Designing a minibinder for the Colwelliaceae Inovirus-type Gp2 protein

Target sequence: MSIKPRQWAKQHTSRSNTYEFNGTLWNVKGGNGGLNKRHLARLFQQMDVMLTKYSKVCIIQFDLHMLEYSENNQMMPIFKRRLFGQISSKYKIPENDIAYFWCREYEKGKGQHYHWAVVVDGKKVRSGYPINELVRSVWESMDGTVHFRQYHNLTRTSFTKQSNAMDHLSYLAKVRTKGYAGVKVKSFSSSKIQYPDGDIDYKKGLYAECTGG

Starting binder sequence: NELREAFKKVREKYSKQMRELFKEYKKSGDDEEKKKLLQEAEIAFQKFQNSRRKILKRFRKAQ

In silico complex, binder last:
């Protein structure tokens, strides 16, 4: 099975190591290959939603490795449903209050995998390790393997911690590891949680796309 | 509309402040000056986020 990298048009890509969102300049992992601007905007917008709702958040990142290549993303809704059910049961967090991102990637030698992040109320979840165990349990029952990344505890008011976390999360927007020529599947997905008080500049998602730089 | 204009003015002032701090941070070769600039950025960020939260709550009530 041969998969060739997908080529993205330049207007959808940013190589900049800075990204402006809602008046703040953030460090991001631009450079070689660049970042998909729409995916980057969604990452920042959903994180902003969560930090608007909660004074603290916990970000848990992990990689899901598939046993076999798949031309579709059918395992992602199943994994999400099972994981969110377990998080909700353990922490009493409504499933619709869990933000998430994933991107699809193929790597020769490692096969098809997905980079994931979940974002939860940091007052209820103080450590990522118990959620790592839920992730492992669910994904291994689906015949996969998992690799865990550093989790992040953030407060609404700490610029430095937020900047570090968003820099790590920006990897999910990398262009060169997404999509492949001849494969018509989405390469990125996210939650679509709404702002609790409305977005004063919001125009149905356009705000998040327009603030990138 | 009045809340939208008020918020835009607050954000513009904050964004200008943060851009100036970012420029000075990049130009600085002194670790103590960089530390001070980061502290100023933290304070400005906190003030803006608090102001934004208050304005957004008023915006929700107006809708």
């Amino acid at each position: 099975m041969s998969i060739k990298p997908r080529q993205w048009a330049k207007q959808h890509t940013s190589r900049s190591n800075t990204y402006e969102f809602n008046g703040t300049l953030w460090n991001v992992k631009g450079g070689n290959g660049g970042l998909n601007k729409r995916h980057l905007a969604r990452l920042f917008q959903q994180m902003d939603v969560m930090l608007t709702k909660y004074s603290k958040v916990c970000i848990i990142q992990f990689d899901l490795h598939m046993l076999e290549y798949s031309e579709n993303n059918q395992m992602m809704p199943i994994f999400k449903r099972r994981l969110f059910g377990q998080i909700s049961s353990k922490y009493k967090i409504p499933e619709n209050d869990i933000a998430y991102f994933w991107c699809r990637e193929y790597e020769k030698g490692k096969g098809q995998h997905y980079h994931w992040a979940v974002v939860v109320d940091g007052k209820k979840v103080r450590s990522g390790y118990p959620i790592n165990e839920l992730v492992r349990s669910v994904w291994e029952s689906m015949d996969g393997t998992v690799h865990f990344r550093q989790y992040h505890n953030l407060t609404r008011t700490s610029f430095t911690k937020q900047s570090n976390a968003m820099d790590h999360l920006s990897y999910l927007a990398k262009v060169r590891t997404k999509g492949y020529a001849g494969v018509k599947v989405k390469s990125f997905s996210s939650s679509k949680i709404q702002y609790p008080d409305g977005d004063i500049d919001y125009k149905k998602g356009l705000y998040a796309e327009c603030t990138g730089g | 509309n009045e809340l939208r204009e008020a918020f835009k003015k607050v954000r513009e002032k904050y964004s200008k402040q943060m851009r100036e701090l970012f420029k000075e941070y990049k130009k600085s070769g002194d670790d103590e000056e960089k530390k001070k600039l980061l502290q100023e950025a933290e304070i400005a960020f906190q003030k803006f986020q608090n102001s934004r939260r208050k304005i957004l709550k008023r915006f929700r009530k107006a809708q």

All structures and binding effects described here are computed predictions, not measurements.

1. In this binder, L56T with F59N reduces predicted binding. Leu56 and Phe59, on helix 2, both rest against the target's Ile200. Their polar replacements leave it, with Asn59 only brushing target Asp197, and helix 1 loses contacts with the same loop. Ile200 probably needs hydrophobic cover, so the starting binder remains the working design.

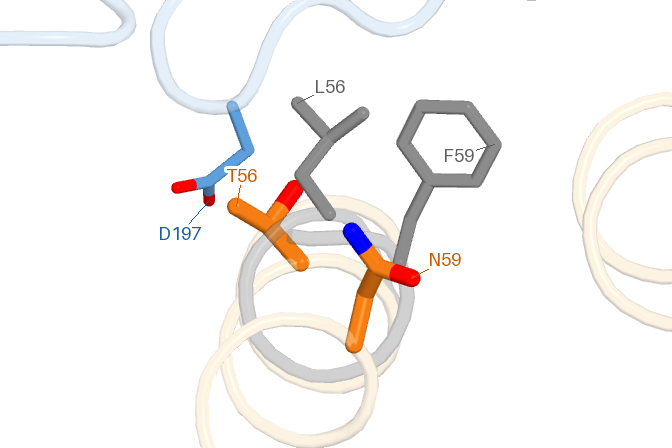
L56T and F59N near target Asp197, with the old binder overlaid on the new pose, old side chains gray, new ones orange and target residues blue. Dashes in these pictures mark polar contacts in a single prediction; only those that persist from model to model count as bonds in the text.

2. For Q46V, R52K, K57G and R60T, predicted affinity drops sharply. Lys52 keeps the salt bridge to target Asp48, but Val46 cannot hydrogen-bond to the backbone of target Thr157, and Thr60 gives up the bridge to Asp197. Gly57 may also loosen helix 2, and the binder shifts on the target.

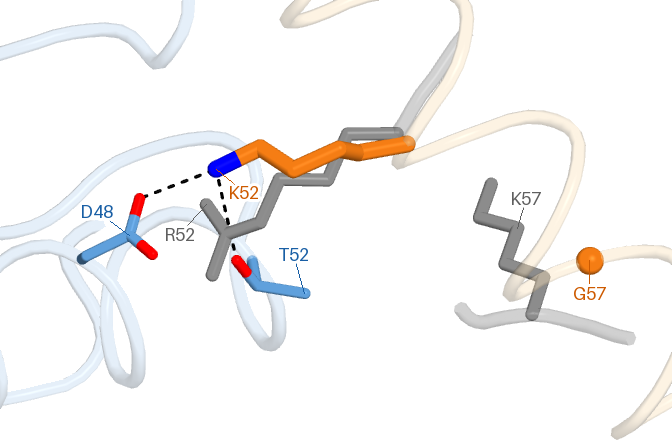
R52K and K57G with target Asp48 and Thr52, the old binder overlaid on the new pose.

3. M18Q with R19K is predicted to strengthen binding. On helix 1, Met18 leans on target Phe159, whereas Gln18 lies along target Thr24 and Leu25 and hydrogen-bonds to the Leu25 backbone, a natural partner for an amide. Lys19 retains the salt bridge to target Glu20 and adds contact with Gly23 and Leu25. The binder's Tyr14 loses a hydrogen bond, but its Phe22 now reaches target Trp26 and Asn27. Both edits enter the working design.

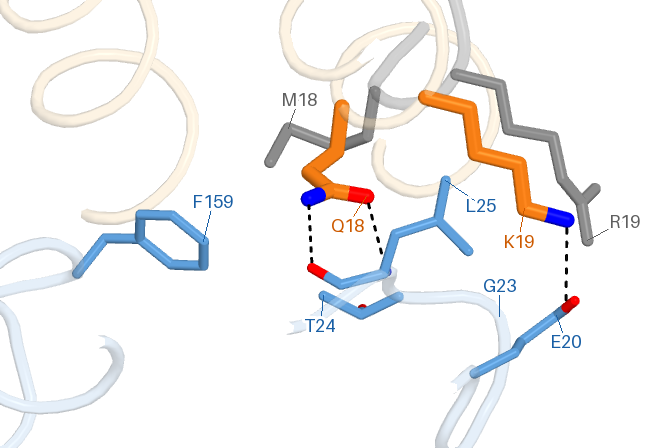
M18Q and R19K with target Glu20, Gly23, Thr24, Leu25 and Phe159.

4. F22D and F59L are expected to make the binder far less potent, and no reliable complex emerges. In the working design, Phe22 covers the target's strand residues Thr18, Leu25, Trp26 and Asn27, a surface that a small, charged aspartate probably suits poorly. The smaller Leu59 may also cover target Ile200 less well.

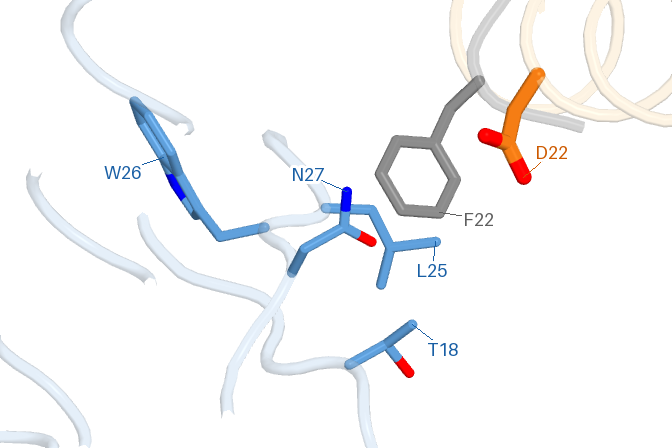
F22D with target Thr18, Leu25, Trp26 and Asn27.

5. With Y14F, K19R, L56M and R60Y, modelled binding is greatly diminished, and the binder has no dependable placement. Tyrosine cannot reproduce Arg60's salt bridge to target Asp197, which Leu56 also touches. Yet Tyr14 only grazes the target, and Arg19 paired with target Glu20 in the starting binder, so the contacts do not identify a cause.

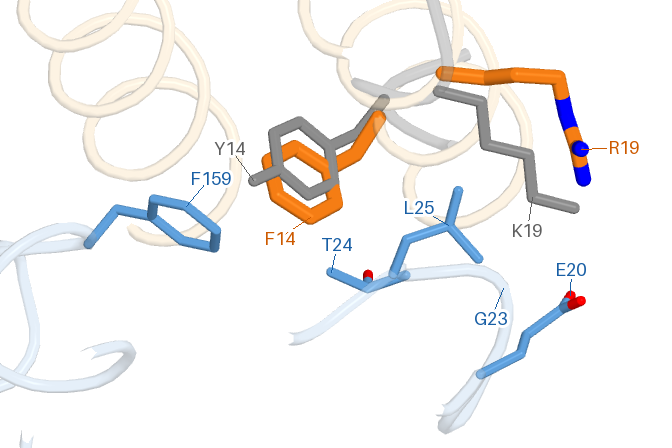
K19R and Y14F overlaid on the earlier pose, with target Glu20, Thr24, Leu25 and Phe159.

6. Together, Y14F, F22L, K26L and Q39E greatly reduce predicted binding, leaving the pose uncertain. Leucine offers less surface than the Phe22 ring, and at position 26 it cannot make lysine's hydrogen bond to target Asn27. These are likelier causes than the edits at Tyr14 and Gln39, which have little or no target contact.

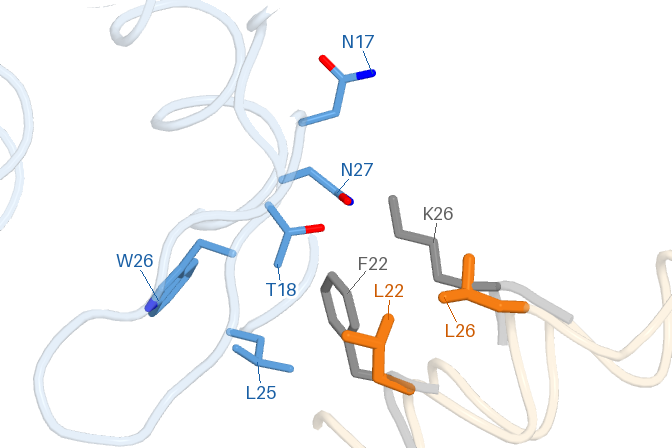
F22L and K26L overlaid on the earlier pose, with target Thr18, Leu25, Trp26 and Asn27.

7. With R4E and R60M, computed affinity goes up. Glu4 stays against target Ile200 but loses arginine's hydrogen bond to the Asp199 backbone. Met60 trades the salt bridge with target Asp197 for nonpolar contact with Pro196, and the binder's Arg53 gains a hydrogen bond to the backbone of target Thr52. The contacts do not readily explain the gain, but both edits are carried forward.

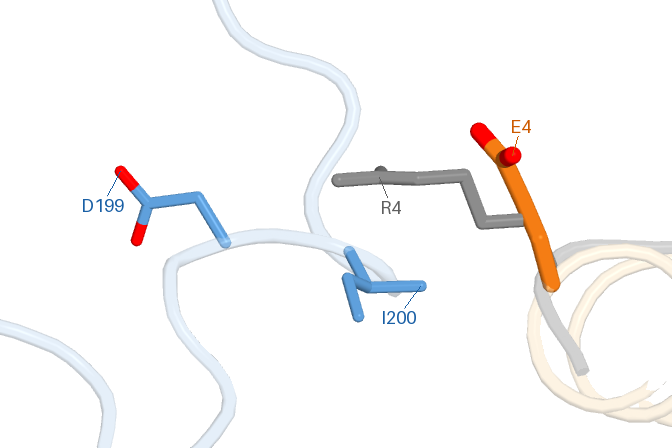
R4E with target Asp199 and Ile200.

8. E4H, E42K, R52K and L56R are predicted to weaken binding severely, and no convincing pose is found. Glu42, on helix 2, hydrogen-bonds to the backbone of target Phe159 and Thr160 and to the Thr160 side chain. A carboxylate suits such a helix start, with its free backbone NH groups, and lysine probably does not. The other edits disturb contacts with target Ile200, Asp48, Asp201 and Asp197.

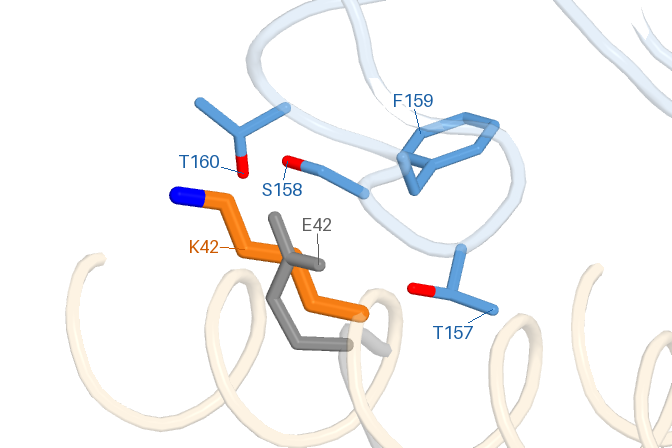
E42K overlaid on the earlier pose, with target Thr157 to Thr160.

9. K19M, F45I, R53W and L56Q give a binder predicted to be much less potent, with no trustworthy pose. Met19 cannot form the salt bridge to target Glu20, and Ile45 removes the ring lying against target Thr157, Ser158, Phe159 and Gln162. Trp53 adds bulk near target Arg156 and Gln56 adds polarity near Asp197, so the loss could be shared.

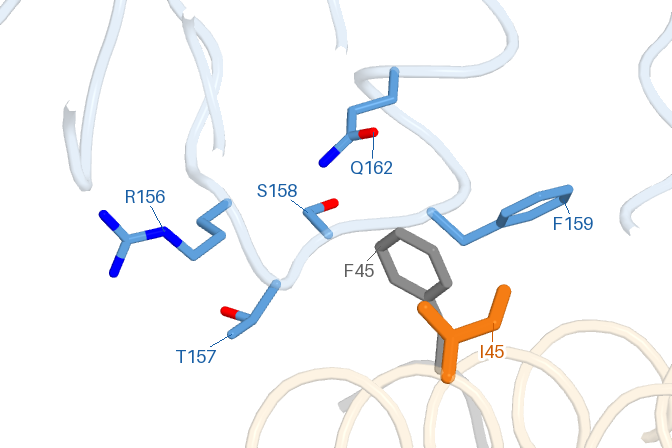
F45I overlaid on the earlier pose, with target Arg156 to Phe159 and Gln162.

10. In the variant carrying E4D, S15L, E42L and Q49R, modelled binding falls steeply and the complex is unresolved. Asp4 shortens the side chain at target Ile200, while the leucines cannot make the side-chain hydrogen bonds of Ser15 to target Gly23 or Glu42 to Phe159 and Thr160. Arg49 would put a like charge beside target Arg156, whose backbone Gln49 hydrogen-bonds to.

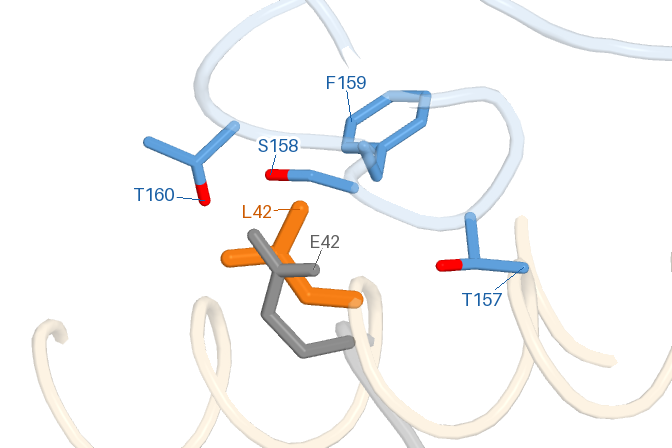
E42L overlaid on the earlier pose, with target Thr157 to Thr160.

11. F7I with F22W greatly reduces predicted binding, and the binder cannot be placed reliably. Ile7 removes the ring that meets target Ile200 and Asp201, and Trp22 may be too large for the site around target Leu25. Variants with smaller, charged or larger residues at position 22 all fare poorly, suggesting a fit specific to phenylalanine, though each carries other edits.

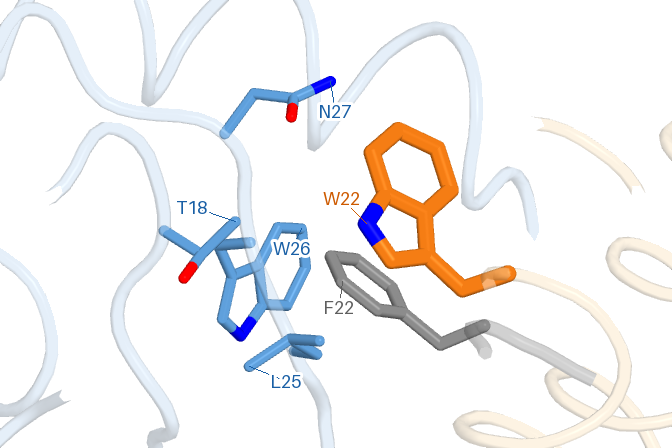
F22W with target Thr18, Leu25, Trp26 and Asn27.

12. For K19Y and E42D, predicted affinity is far lower, without a credible pose. Tyr19 removes the charge facing target Glu20. Asp42 keeps its charge but is one carbon shorter and may not reach the backbone of target Phe159 and Thr160. Either edit could be responsible.

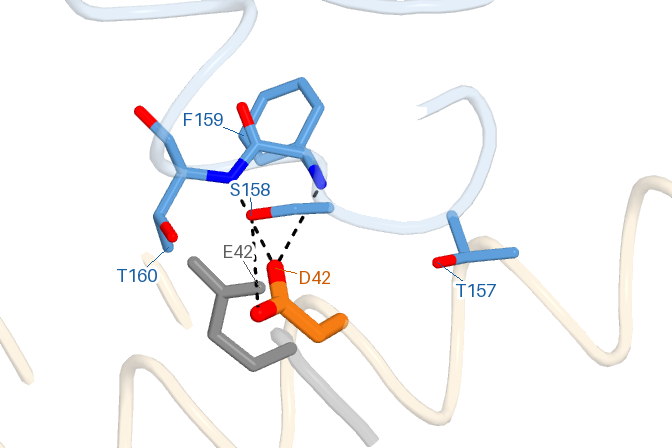
E42D with target Thr157 to Thr160.

13. L3Y, K8L, F45W and R53M are predicted to strengthen binding. Trp45 keeps phenylalanine's contacts with target Thr157 to Phe159, exchanges Gln162 for Trp26, and hydrogen-bonds to the Arg156 backbone, which a phenyl ring cannot do. Met53 gives up the hydrogen bond to target Thr52 but stays against Arg156 without arginine's repelling charge. Tyr3 just brushes target Ile200 and Leu8 has no stable contact, so positions 45 and 53 are the likelier contributors. All four edits join the working design.

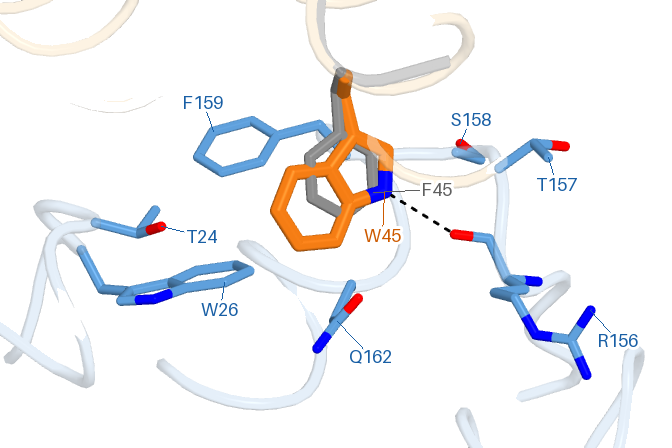
F45W with target Trp26 and Arg156 to Phe159.

14. K26G, N50D, M53V and M60R are expected to leave the binder far less potent. Gly26 loses the hydrogen bond to target Asn27, Asp50 loses a faint contact with Thr157, and the short Val53 scarcely reaches Arg156. Arg60 restores the salt bridge to target Asp197, which apparently does not compensate.

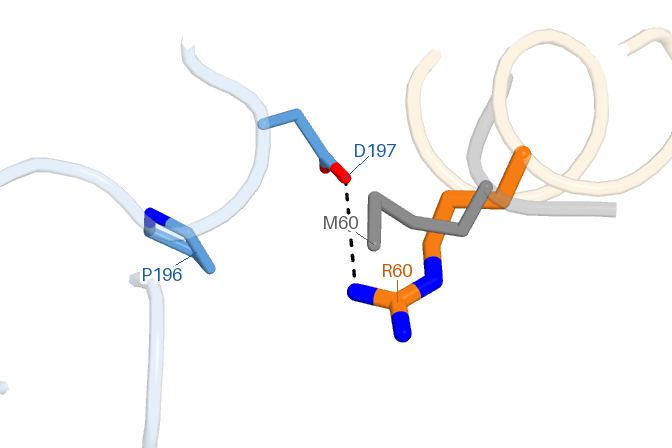
M60R with target Pro196 and Asp197.

15. With R11F and M53V, modelled binding is much diminished and no pose is well supported. Arg11, on helix 1, links two target loops by hydrogen-bonding to the Asn22 backbone and pairing with Asp201. Phenylalanine can do neither, and Val53 again shortens the side chain facing target Arg156.

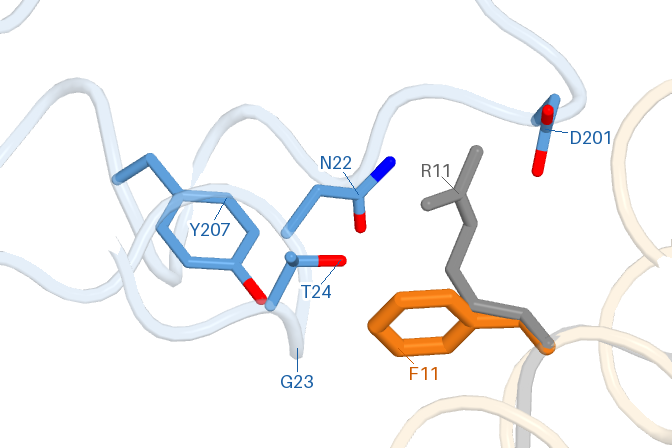
R11F overlaid on the earlier pose, with target Asn22, Gly23 and Asp201.

16. Y14K with Q18S greatly reduces predicted binding. Lys14, like tyrosine, only grazes target Thr24. Ser18 keeps the hydrogen bond to the target's Leu25 backbone but loses glutamine's packing along the strand, and the binder's Ser15 and Phe22 lose contacts too. The hydrogen bond alone seems insufficient.

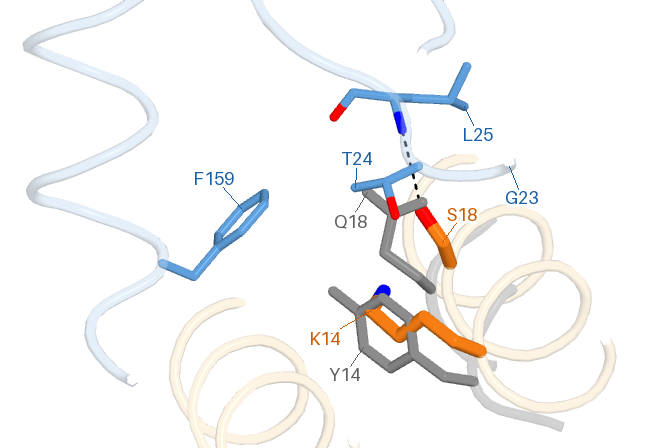
Q18S and Y14K with target Gly23, Thr24, Leu25 and Phe159.

17. For R11K, Q18I, K19V and K26Q, computed affinity falls sharply. Lys11 still touches target Asn22 but loses both the hydrogen bond and the Asp201 salt bridge. Ile18 and Val19 remain against the target's strand without their polar links to Leu25 and Glu20, and Gln26 no longer hydrogen-bonds to Asn27. Nonpolar contact apparently cannot replace these pairings.

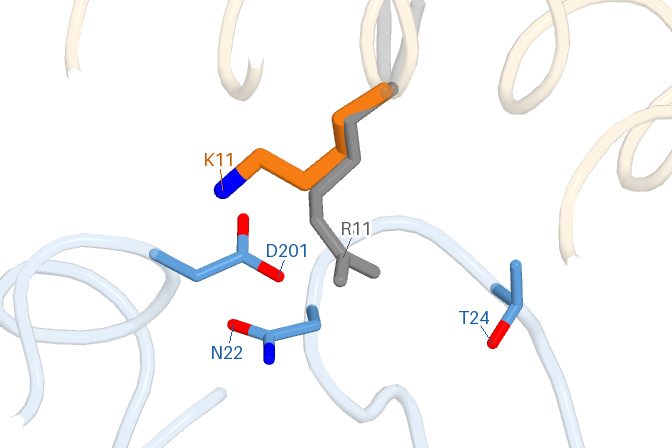
R11K with target Asn22, Thr24 and Asp201.

The best design overall is variant 13, which carries L3Y, R4E, K8L, M18Q, R19K, F45W, R53M and R60M. It is predicted to bind far better than the starting binder, with a confidently modelled interface.

Final binder sequence: NEYEEAFLKVREKYSKQQKELFKEYKKSGDDEEKKKLLQEAEIAWQKFQNSRMKILKRFMKAQ

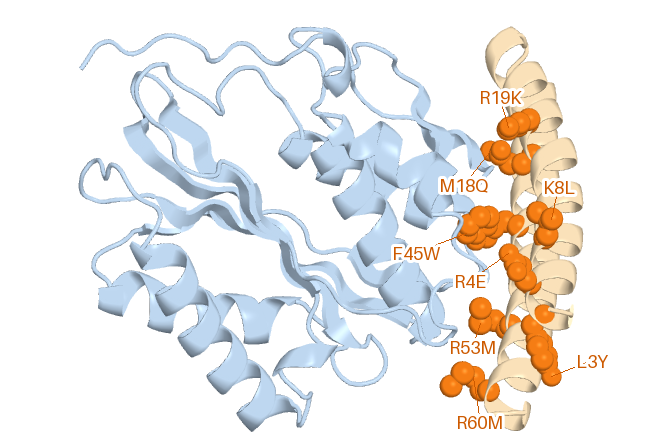
The final complex, with the target pale blue, the binder pale orange and side chains that differ from the start as orange spheres.

Every variant combines edits, so the preferences at individual positions are inferences. On helix 1, the predictions favor polar side chains matched to the target's strands and the turn between them: Arg11 for Asn22 and the nearby Asp201, a small Ser15 at Gly23, Gln18 along Thr24 and Leu25, a positive Lys19 for Glu20, and Lys26 for Asn27. Among these, Phe22 supplies a flat ring over target Leu25 and Trp26.

On helix 2, they favor a full-length Glu42 at the backbone of target Phe159 and Thr160, a large hydrogen-bonding Trp45 beside it, neutral Gln49 and Met53 against target Arg156, and Arg52 between target Asp48 and Asp201. The target's Asp197 to Ile200 loop is covered by the binder's Phe7, Leu56 and Phe59, while Glu4 pairs with target Lys203.

The predictions disfavor replacing Phe22 or Glu42, removing the charge at positions 11 and 19, shortening residues 18 and 53, and making positions 56 and 59 polar. Positive charge beside target Arg156 is probably best avoided, and a salt bridge from position 60 appears dispensable.